# Replacements in a nanobody modelled against a cytochrome b5 heme-binding domain

The target was a cytochrome b5 heme-binding domain-containing protein from the CS clade.

Target sequence: MRDFTAGELARHDGSDKSLPLYLSIKGVVYDITKGKDYYGPDGVYPFAGKEVARAFALFSTEETDCNDNLEGLSYTELENLRDWTARFNSKYPIIGRLVATKQS

Starting nanobody, numbered sequentially along the chain: QVQLVESGGGLVQPGGRLRLSCAASGFPFGNFIMQWYRQSPGTERELVAAISPGGDSTDYGDSVKGRFTISRDNAKTTVYLEMNSLKPEDTATYYCSARYLDLSYWGRGTQVTVSS

A model of the two together, with the target as the first chain:
């Protein structure tokens, strides 16, 4: 279990082939390397290296929805996010948390 | 309630053409990858065509490249498959599918039969 800044998380977007793929859901960081067919450099989804809570709530594929802002979402959209979180908890290891800063 | 309803199947001569439609409801259609699959008795379901949410990227199974065209109309929440130069091996049940990550929704299928 490890803390990640947004910059550290972003390195795990598939651009560096020596690094595993990660994403964050509401600050919980998952190792999604097993999902490289979806998330890798040849995949169609923009989610590796990003916080995706809003995008998952909306079933969005827009990079501008890759954030943790849940303001104004309907009950159904928040249920979508809970369902996606449960799917990720069952499929991918949790490896840490997204933090604003680390002590330097 | 999610629905995918295929139509436009039928019996056609070799070399003929058909246009399949799939009307979708109950989900954010414009954010989903839309796909056509087909399956003949005794075979595994195979991908025929896929189209990105925005409609700007398509992919095709090798056996149908150059003959089939997938398109979508997000305002009508409908995906299409134009099928040209049909062959007997194209005979199958054709299924509409909608995908977001590993989540898939499926239609009930429409039969296409290519026979002399």
């Amino acid at each position: 279990m490890r803390d990640f800044t947004a910059g550290e998380l972003a390195r795990h977007d598939g651009s560096d082939k020596s690094l595993p793929l990660y994403l964050s859901i509401k600050g919980v960081v998952y190792d999604i390397t097993k999902g490289k067919d979806y998330y890798g450099p040849d995949g169609v989804y923009p989610f590796a290296g990003k916080e995706v809570a809003r995008a998952f709530a909306l079933f969005s594929t827009e990079e501008t929805d890759c954030n943790d802002n849940l303001e104004g979402l309907s009950y159904t959209e928040l249920e979508n996010l809970r369902d996606w979180t449960a799917r990720f908890n069952s499929k991918y290891p949790i490896i840490g948390r997204l933090v604003a800063t680390k002590q330097s | 309630q999610v629905q995918l309803v295929e139509s436009g199947g039928g019996l056609v001569q070799p070399g003929g053409r058909l246009r399949l439609s799939c009307a979708a409801s109950g989900f954010p259609f414009g954010n989903f990858i839309m796909q056509w699959y087909r399956q003949s008795p005794g075979t595994e379901r195979e991908l025929v065509a896929a189209i990105s949410p925005g409609g700007d990227s398509t992919d095709y199974g090798d056996s149908v490249k150059g003959r089939f065209t997938i398109s979508r109309d997000n305002a009508k929440t409908t995906v299409y498959l134009e099928m040209n130069s049909l062959k007997p091996e194209d005979t199958a049940t054709y299924y509409c599918s909608a995908r977001y990550l590993d989540l898939s929704y499926w239609g009930r299928g429409t039969q296409v039969t290519v026979s002399s």

All structures and binding outcomes described here came from computation, and none was measured.

## Design 1

Against the target, N31E in CDR1 with Y100E and L101F in CDR3 made for a much worse predicted binder, with no reliable pose. In the starting nanobody, which remained the incumbent, N31 hydrogen-bonded to the backbone of target L58 and F59. Binder Y100 lay against target F47, F59 and W84, and L101 against Y39, Y45, F47, F56 and W84. A charged glutamate probably suited this aromatic surface poorly, although the three effects could not be separated.

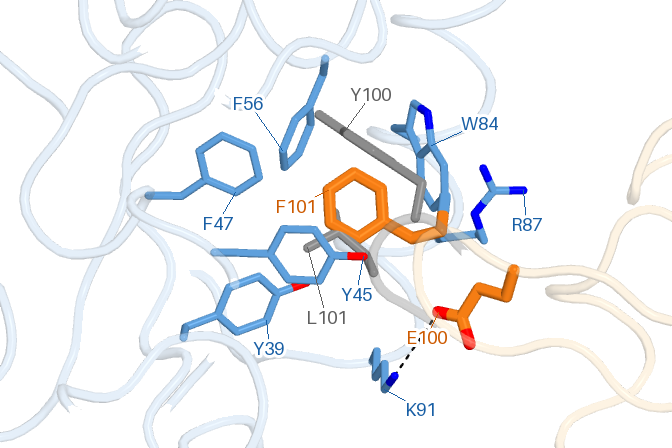
L101F and Y100E near target Y39, Y45, F47, F56 and W84, with old side chains gray, new ones orange and target residues blue. These views use one predicted model apiece and draw its polar contacts as dashes; only those that persist from model to model count as bonds in the text.

## Design 2

With D102Y in CDR3, the binder was expected to bind less avidly. D102 had touched target Y38 and formed a salt bridge with K91. Tyrosine reached target W84 and R87 as well, but carried no charge, suggesting that the ion pair was worth more than the added packing.

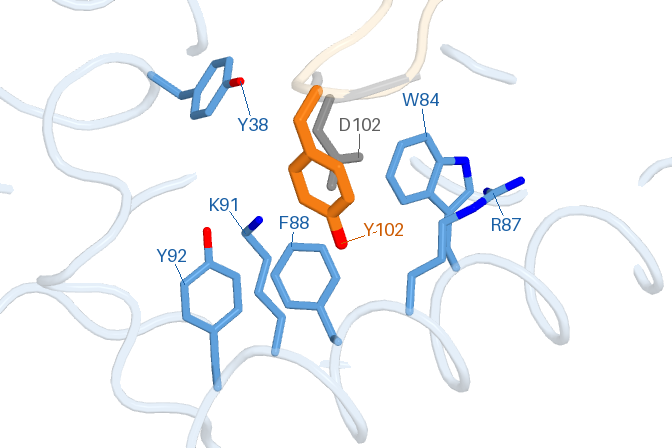
D102Y with target Y38, W84, R87 and K91.

## Design 3

As modelled, P28W in CDR1 with D102Y was a large loss for binding, leaving no dependable pose. Binder P28 had rested on target F59. Because D102Y alone cost less, the bulky tryptophan probably added to the damage.

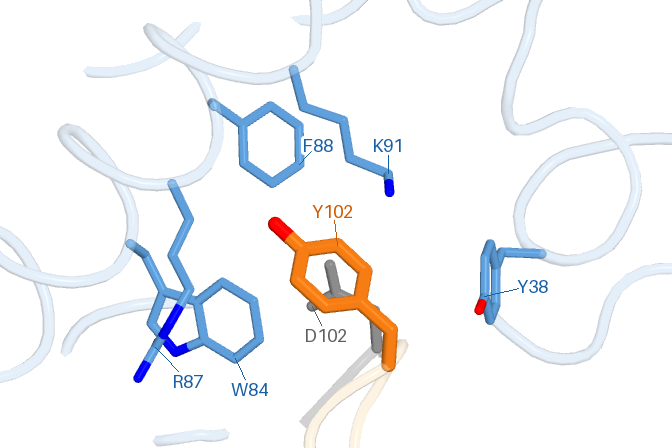
D102Y with target Y38, W84, R87, F88 and K91.

## Design 4

N31V in CDR1 and R99Q in CDR3 made for a far worse predicted binder, which could not be placed with confidence. Valine lacked the amide with which N31 could bond to the target backbone at L58 and F59. Binder R99 had only grazed target Y38 and Y45, but its share of the loss was unresolved.

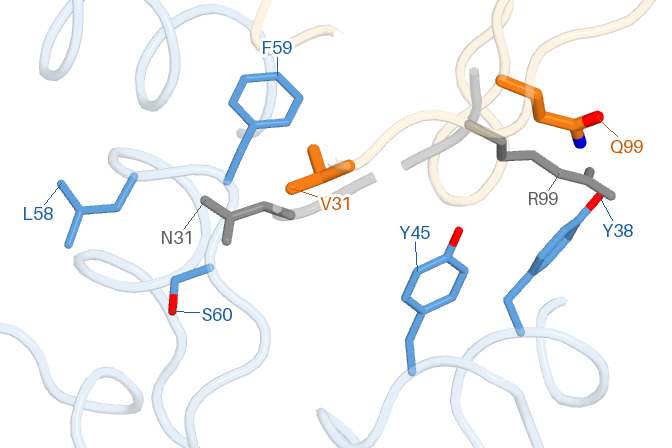
N31V and R99Q with target Y38, Y45, L58, F59 and S60.

## Design 5

With S52R in CDR2 and Y100W and L101P in CDR3, the binder was expected to bind much less avidly, and its pose was uncertain. S52 had made no steady contact, whereas the backbone of L101 had hydrogen-bonded to target Y45. Proline lacks an amide hydrogen and restricts the backbone, so it may have disrupted the loop, though no replacement was isolated.

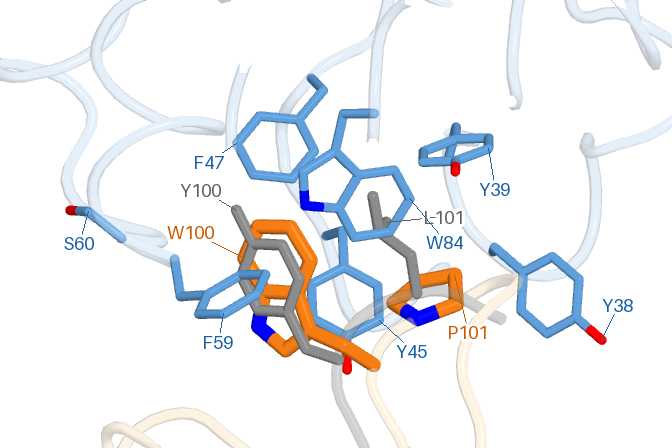
Y100W and L101P with target Y39, Y45, F47, F59 and W84.

## Design 6

By prediction, I33L in CDR1 with L101W in CDR3 was a gain for binding, and this design became the incumbent. Binder I33 had scarcely met the target, while L33 formed a backbone hydrogen bond to target Y45. W101 gave up leucine's bond to Y45 and its contact with W84, but reached target L23, I32 and F88.

Nearby, binder N31 shifted its packing from target F59 to T61 and gained a backbone bond to Y45, P53 met target V44, and Y100 left T61. The larger ring may have filled more of the hydrophobic site, but the credit belonged to the pair.

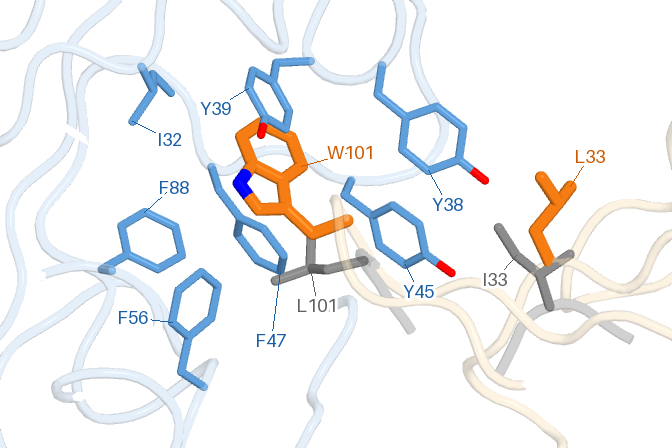
L101W and I33L with target I32, Y39, Y45, F47, F56 and F88.

## Design 7

N31H in CDR1 and R99K in CDR3 made for a much worse predicted binder than the new incumbent, with no settled pose. N31 had bonded to target Y45 and F59, while R99 now lay on Y38 and bonded through its backbone to Y45. Lysine preserved the charge, making histidine's different shape a plausible but unproven cause.

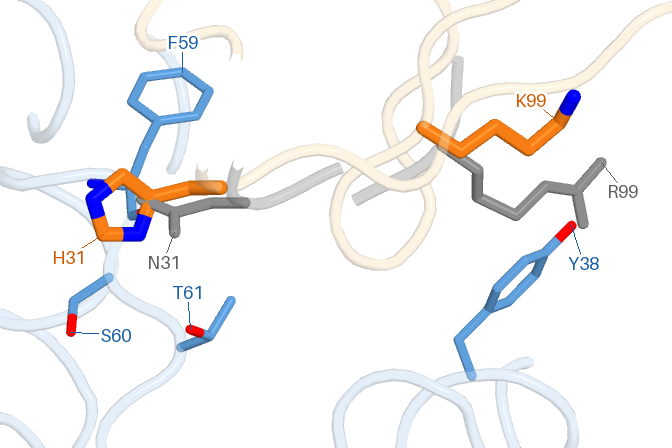
N31H and R99K with target Y38, F59, S60 and T61.

## Design 8

With P28D alone in CDR1, the binder was expected to bind far less avidly. Proline had packed against target F59, whereas aspartate only brushed L58 and F59. The nonpolar ring probably suited this hydrophobic patch better than a carboxylate and may also have stiffened the loop.

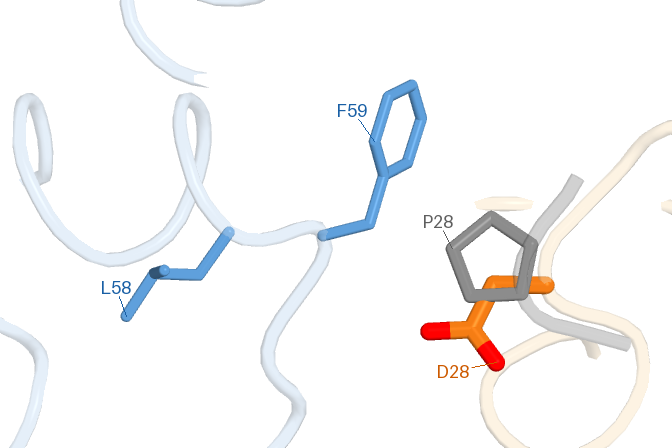
P28D with target L58 and F59.

## Design 9

In the models, F32M and L33E in CDR1 with P53S in CDR2 were a large loss for binding and yielded no trustworthy pose. These residues had contacted target F59, Y45 and V44, respectively. Losing an aromatic ring and making two nonpolar positions polar could each have contributed.

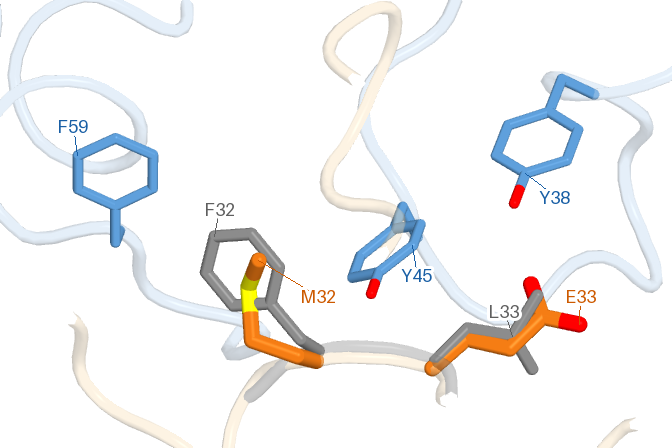
F32M and L33E, laid onto the incumbent's pose, with target Y38, Y45 and F59.

## Design 10

R99H, Y100F and D102N, all in CDR3, made for a far worse predicted binder whose placement was unreliable. In the incumbent, R99 touched target Y38, Y100 bonded to the backbone of S60, and D102 formed salt bridges with R87 and K91. Removing the hydroxyl at binder position 100 and the charge at 102 plausibly cost polar interactions, despite the similar shapes.

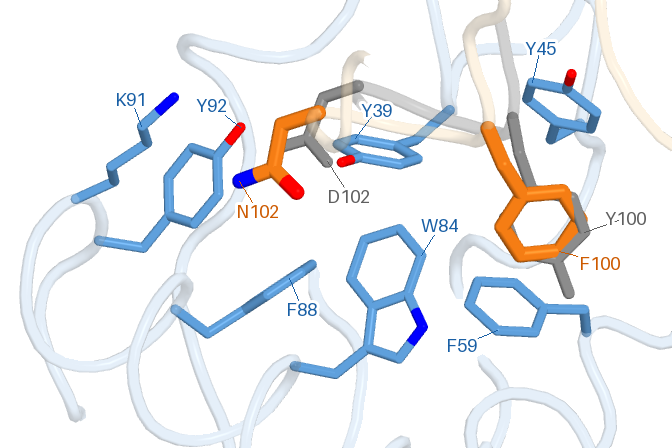
Y100F and D102N with target Y39, Y45, F59, W84, K91 and Y92.

## Design 11

With P28G and N31Q in CDR1, the binder was expected to bind much less avidly, and no firm pose emerged. Glycine removed the ring that had met target F59, while glutamine lengthened the side chain beside F59 and T61. Either could have unsettled the loop.

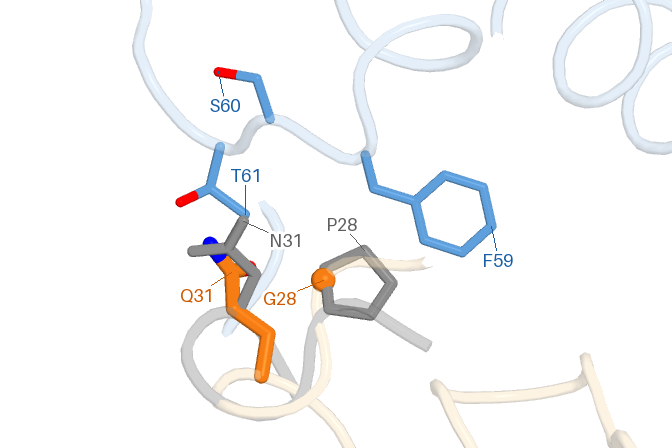
N31Q and P28G with target F59, S60 and T61.

## Design 12

As computed, W101I in CDR3 was a gain for binding, giving a new incumbent that retained L33. Isoleucine relinquished target L23, I32 and F88 but kept Y39, Y45, F47 and F56, added Y38 and W84, and restored the backbone bond to Y45.

Binder N31 returned from target T61 to F59, Y100 regained T61, and N31 and L33 lost their bonds to Y45. Fit among the target's aromatic rings apparently mattered more than sheer size.

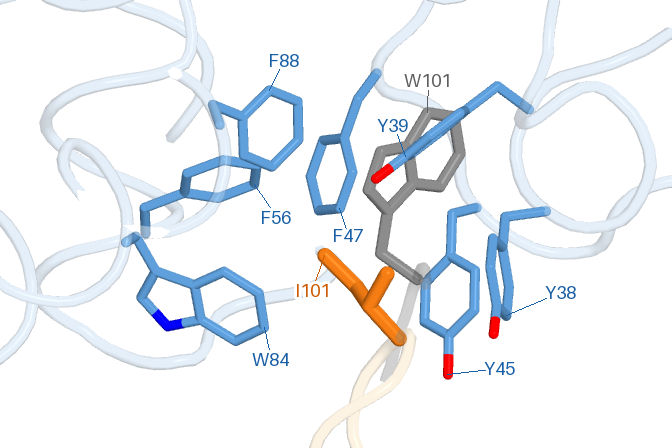
W101I with target Y38, Y39, Y45, F47, F56, W84 and F88.

## Design 13

I101V and L103F in CDR3 made for a much worse predicted binder. The shorter valine kept the bond to target Y45 but lost Y38 and F56, while F103 kept W84 and exchanged F59 for R87. Binder Y100 traded target T61 for F56, and D102 gained a hydrogen bond to Y92. These additions apparently did not offset the poorer hydrophobic fit, for which either replacement could have been responsible.

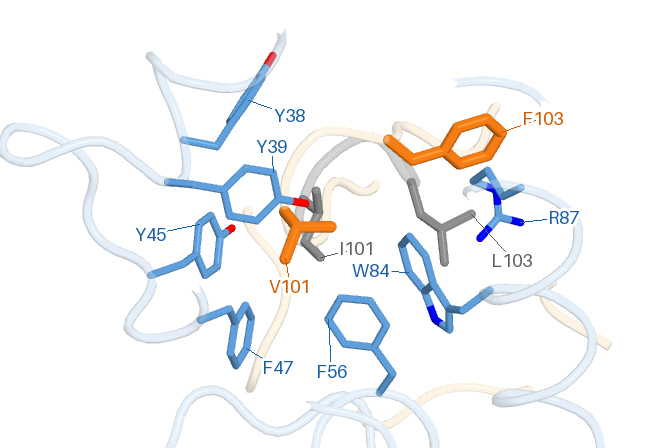
I101V and L103F with target Y38, Y39, Y45, F56, W84 and R87.

## Design 14

With Y100Q alone in CDR3, the binder was expected to bind far less avidly and had no credible pose. Tyrosine had packed against target F47, F59, S60, T61 and W84 and bonded to the backbone of S60. Glutamine could still form hydrogen bonds, so the missing aromatic ring was the likelier cause.

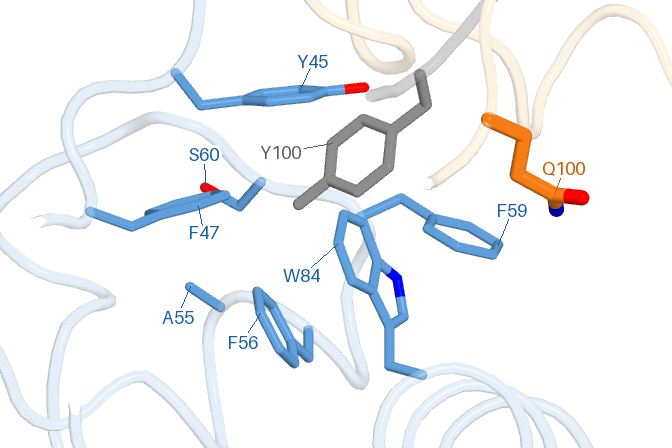
Y100Q with target F47, F56, F59, S60 and W84.

## Design 15

According to the models, G54S in CDR2 was essentially neutral for binding, and the incumbent stood. Neither glycine nor serine made steady contact with the target.

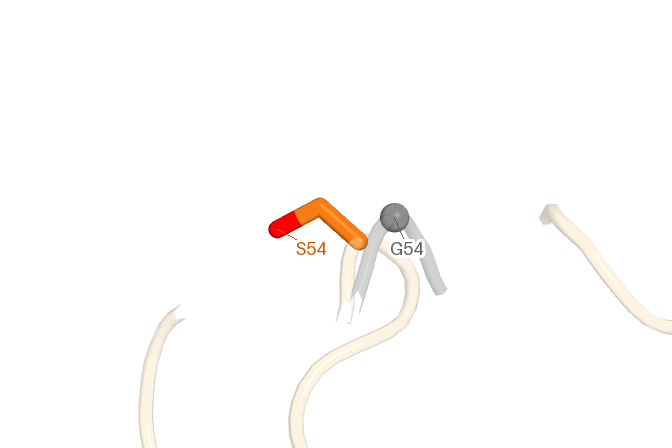
G54S, with no target residue close enough to be drawn.

## Design 16

G54S in CDR2 with R99K and Y100W in CDR3 made for a better predicted binder, and all three were carried forward. S54 again made no steady contact, and K99, like arginine in the incumbent, hardly touched the target. W100 kept target F47, F59, S60 and W84, exchanged T61 for F56, and bonded to the backbone of F59 instead of S60.

The indole, offering a broader ring and a hydrogen-bond donor, was the likeliest contributor, although it was not separated from R99K. Both had appeared in unfavorable combinations (designs 5 and 7), which showed how accompanying replacements can mislead.

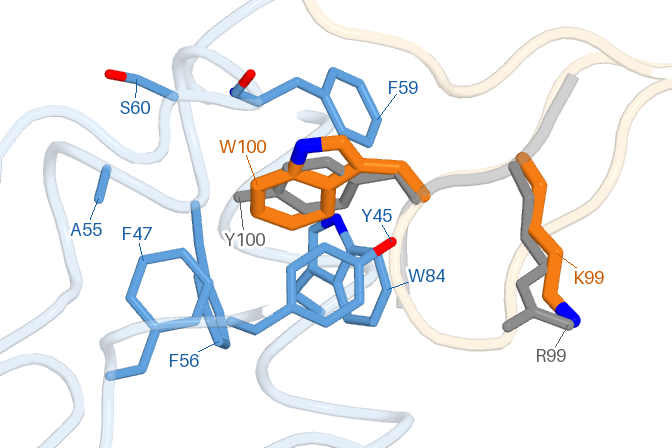
Y100W and R99K with target Y45, F47, F56, F59, S60 and W84.

## Design 17

With W100R, I101P and Y105H in CDR3, the binder was expected to bind much less avidly, and its pose was unresolved. Binder Y105 had only skimmed target F59. More probably, a charge in place of the indole and a proline at the backbone bond to target Y45 disturbed the core of the interface.

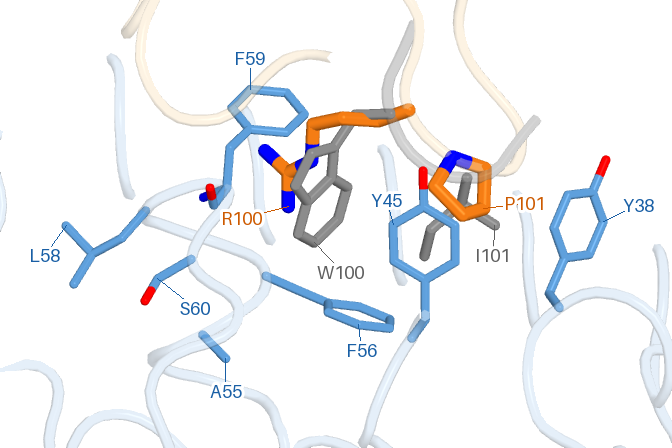
W100R and I101P, laid onto the incumbent's pose, with target Y38, Y45, F56, F59 and S60.

## Design 18

By prediction, F32M in CDR1 with W100V and I101W in CDR3 was a large loss for binding, without a reliable pose. Binder F32 and W100 had both presented rings to target F59. Tryptophan at 101 had been accommodated in design 6, so losing those rings seemed the likelier explanation, though design 12 had also favored isoleucine.

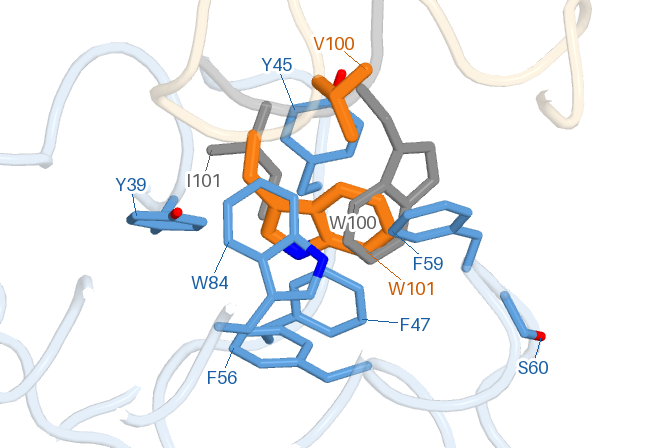
I101W and W100V with target Y39, Y45, F47, F56, F59 and W84.

## The best design and what the predictions favored

Design 16 was the best overall, with a confidently modelled interface and far better predicted binding than the starting nanobody. It differed from the start by I33L, G54S, R99K, Y100W and L101I.

Final sequence: QVQLVESGGGLVQPGGRLRLSCAASGFPFGNFLMQWYRQSPGTERELVAAISPSGDSTDYGDSVKGRFTISRDNAKTTVYLEMNSLKPEDTATYYCSAKWIDLSYWGRGTQVTVSS

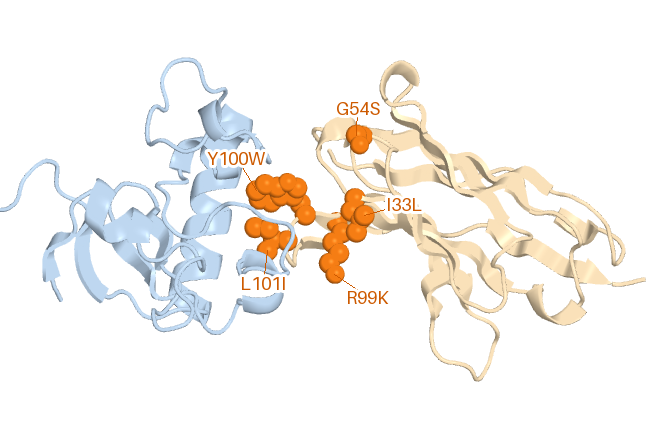
The final complex, with the target pale blue, the binder pale orange and side chains differing from the start as orange spheres.

The predictions favored a CDR3 fitted to the target's aromatic surface. Binder position 100 was best served by a large aromatic hydrogen-bond donor against target F47, F56, F59 and W84. Position 101 favored isoleucine among target Y38, Y39, Y45, F47, F56 and W84, with its backbone free to bond to Y45. An acidic residue at 102 complemented target R87 and K91. Binder P28, N31, F32 and L103 gathered around target F59, and no design that changed them improved.

The models argued most directly against an acid at binder position 28, glutamine at 100 and a neutral aromatic at 102. Charge at 100, proline at 101 and replacements of N31 also appeared unfavorable, but only in combinations.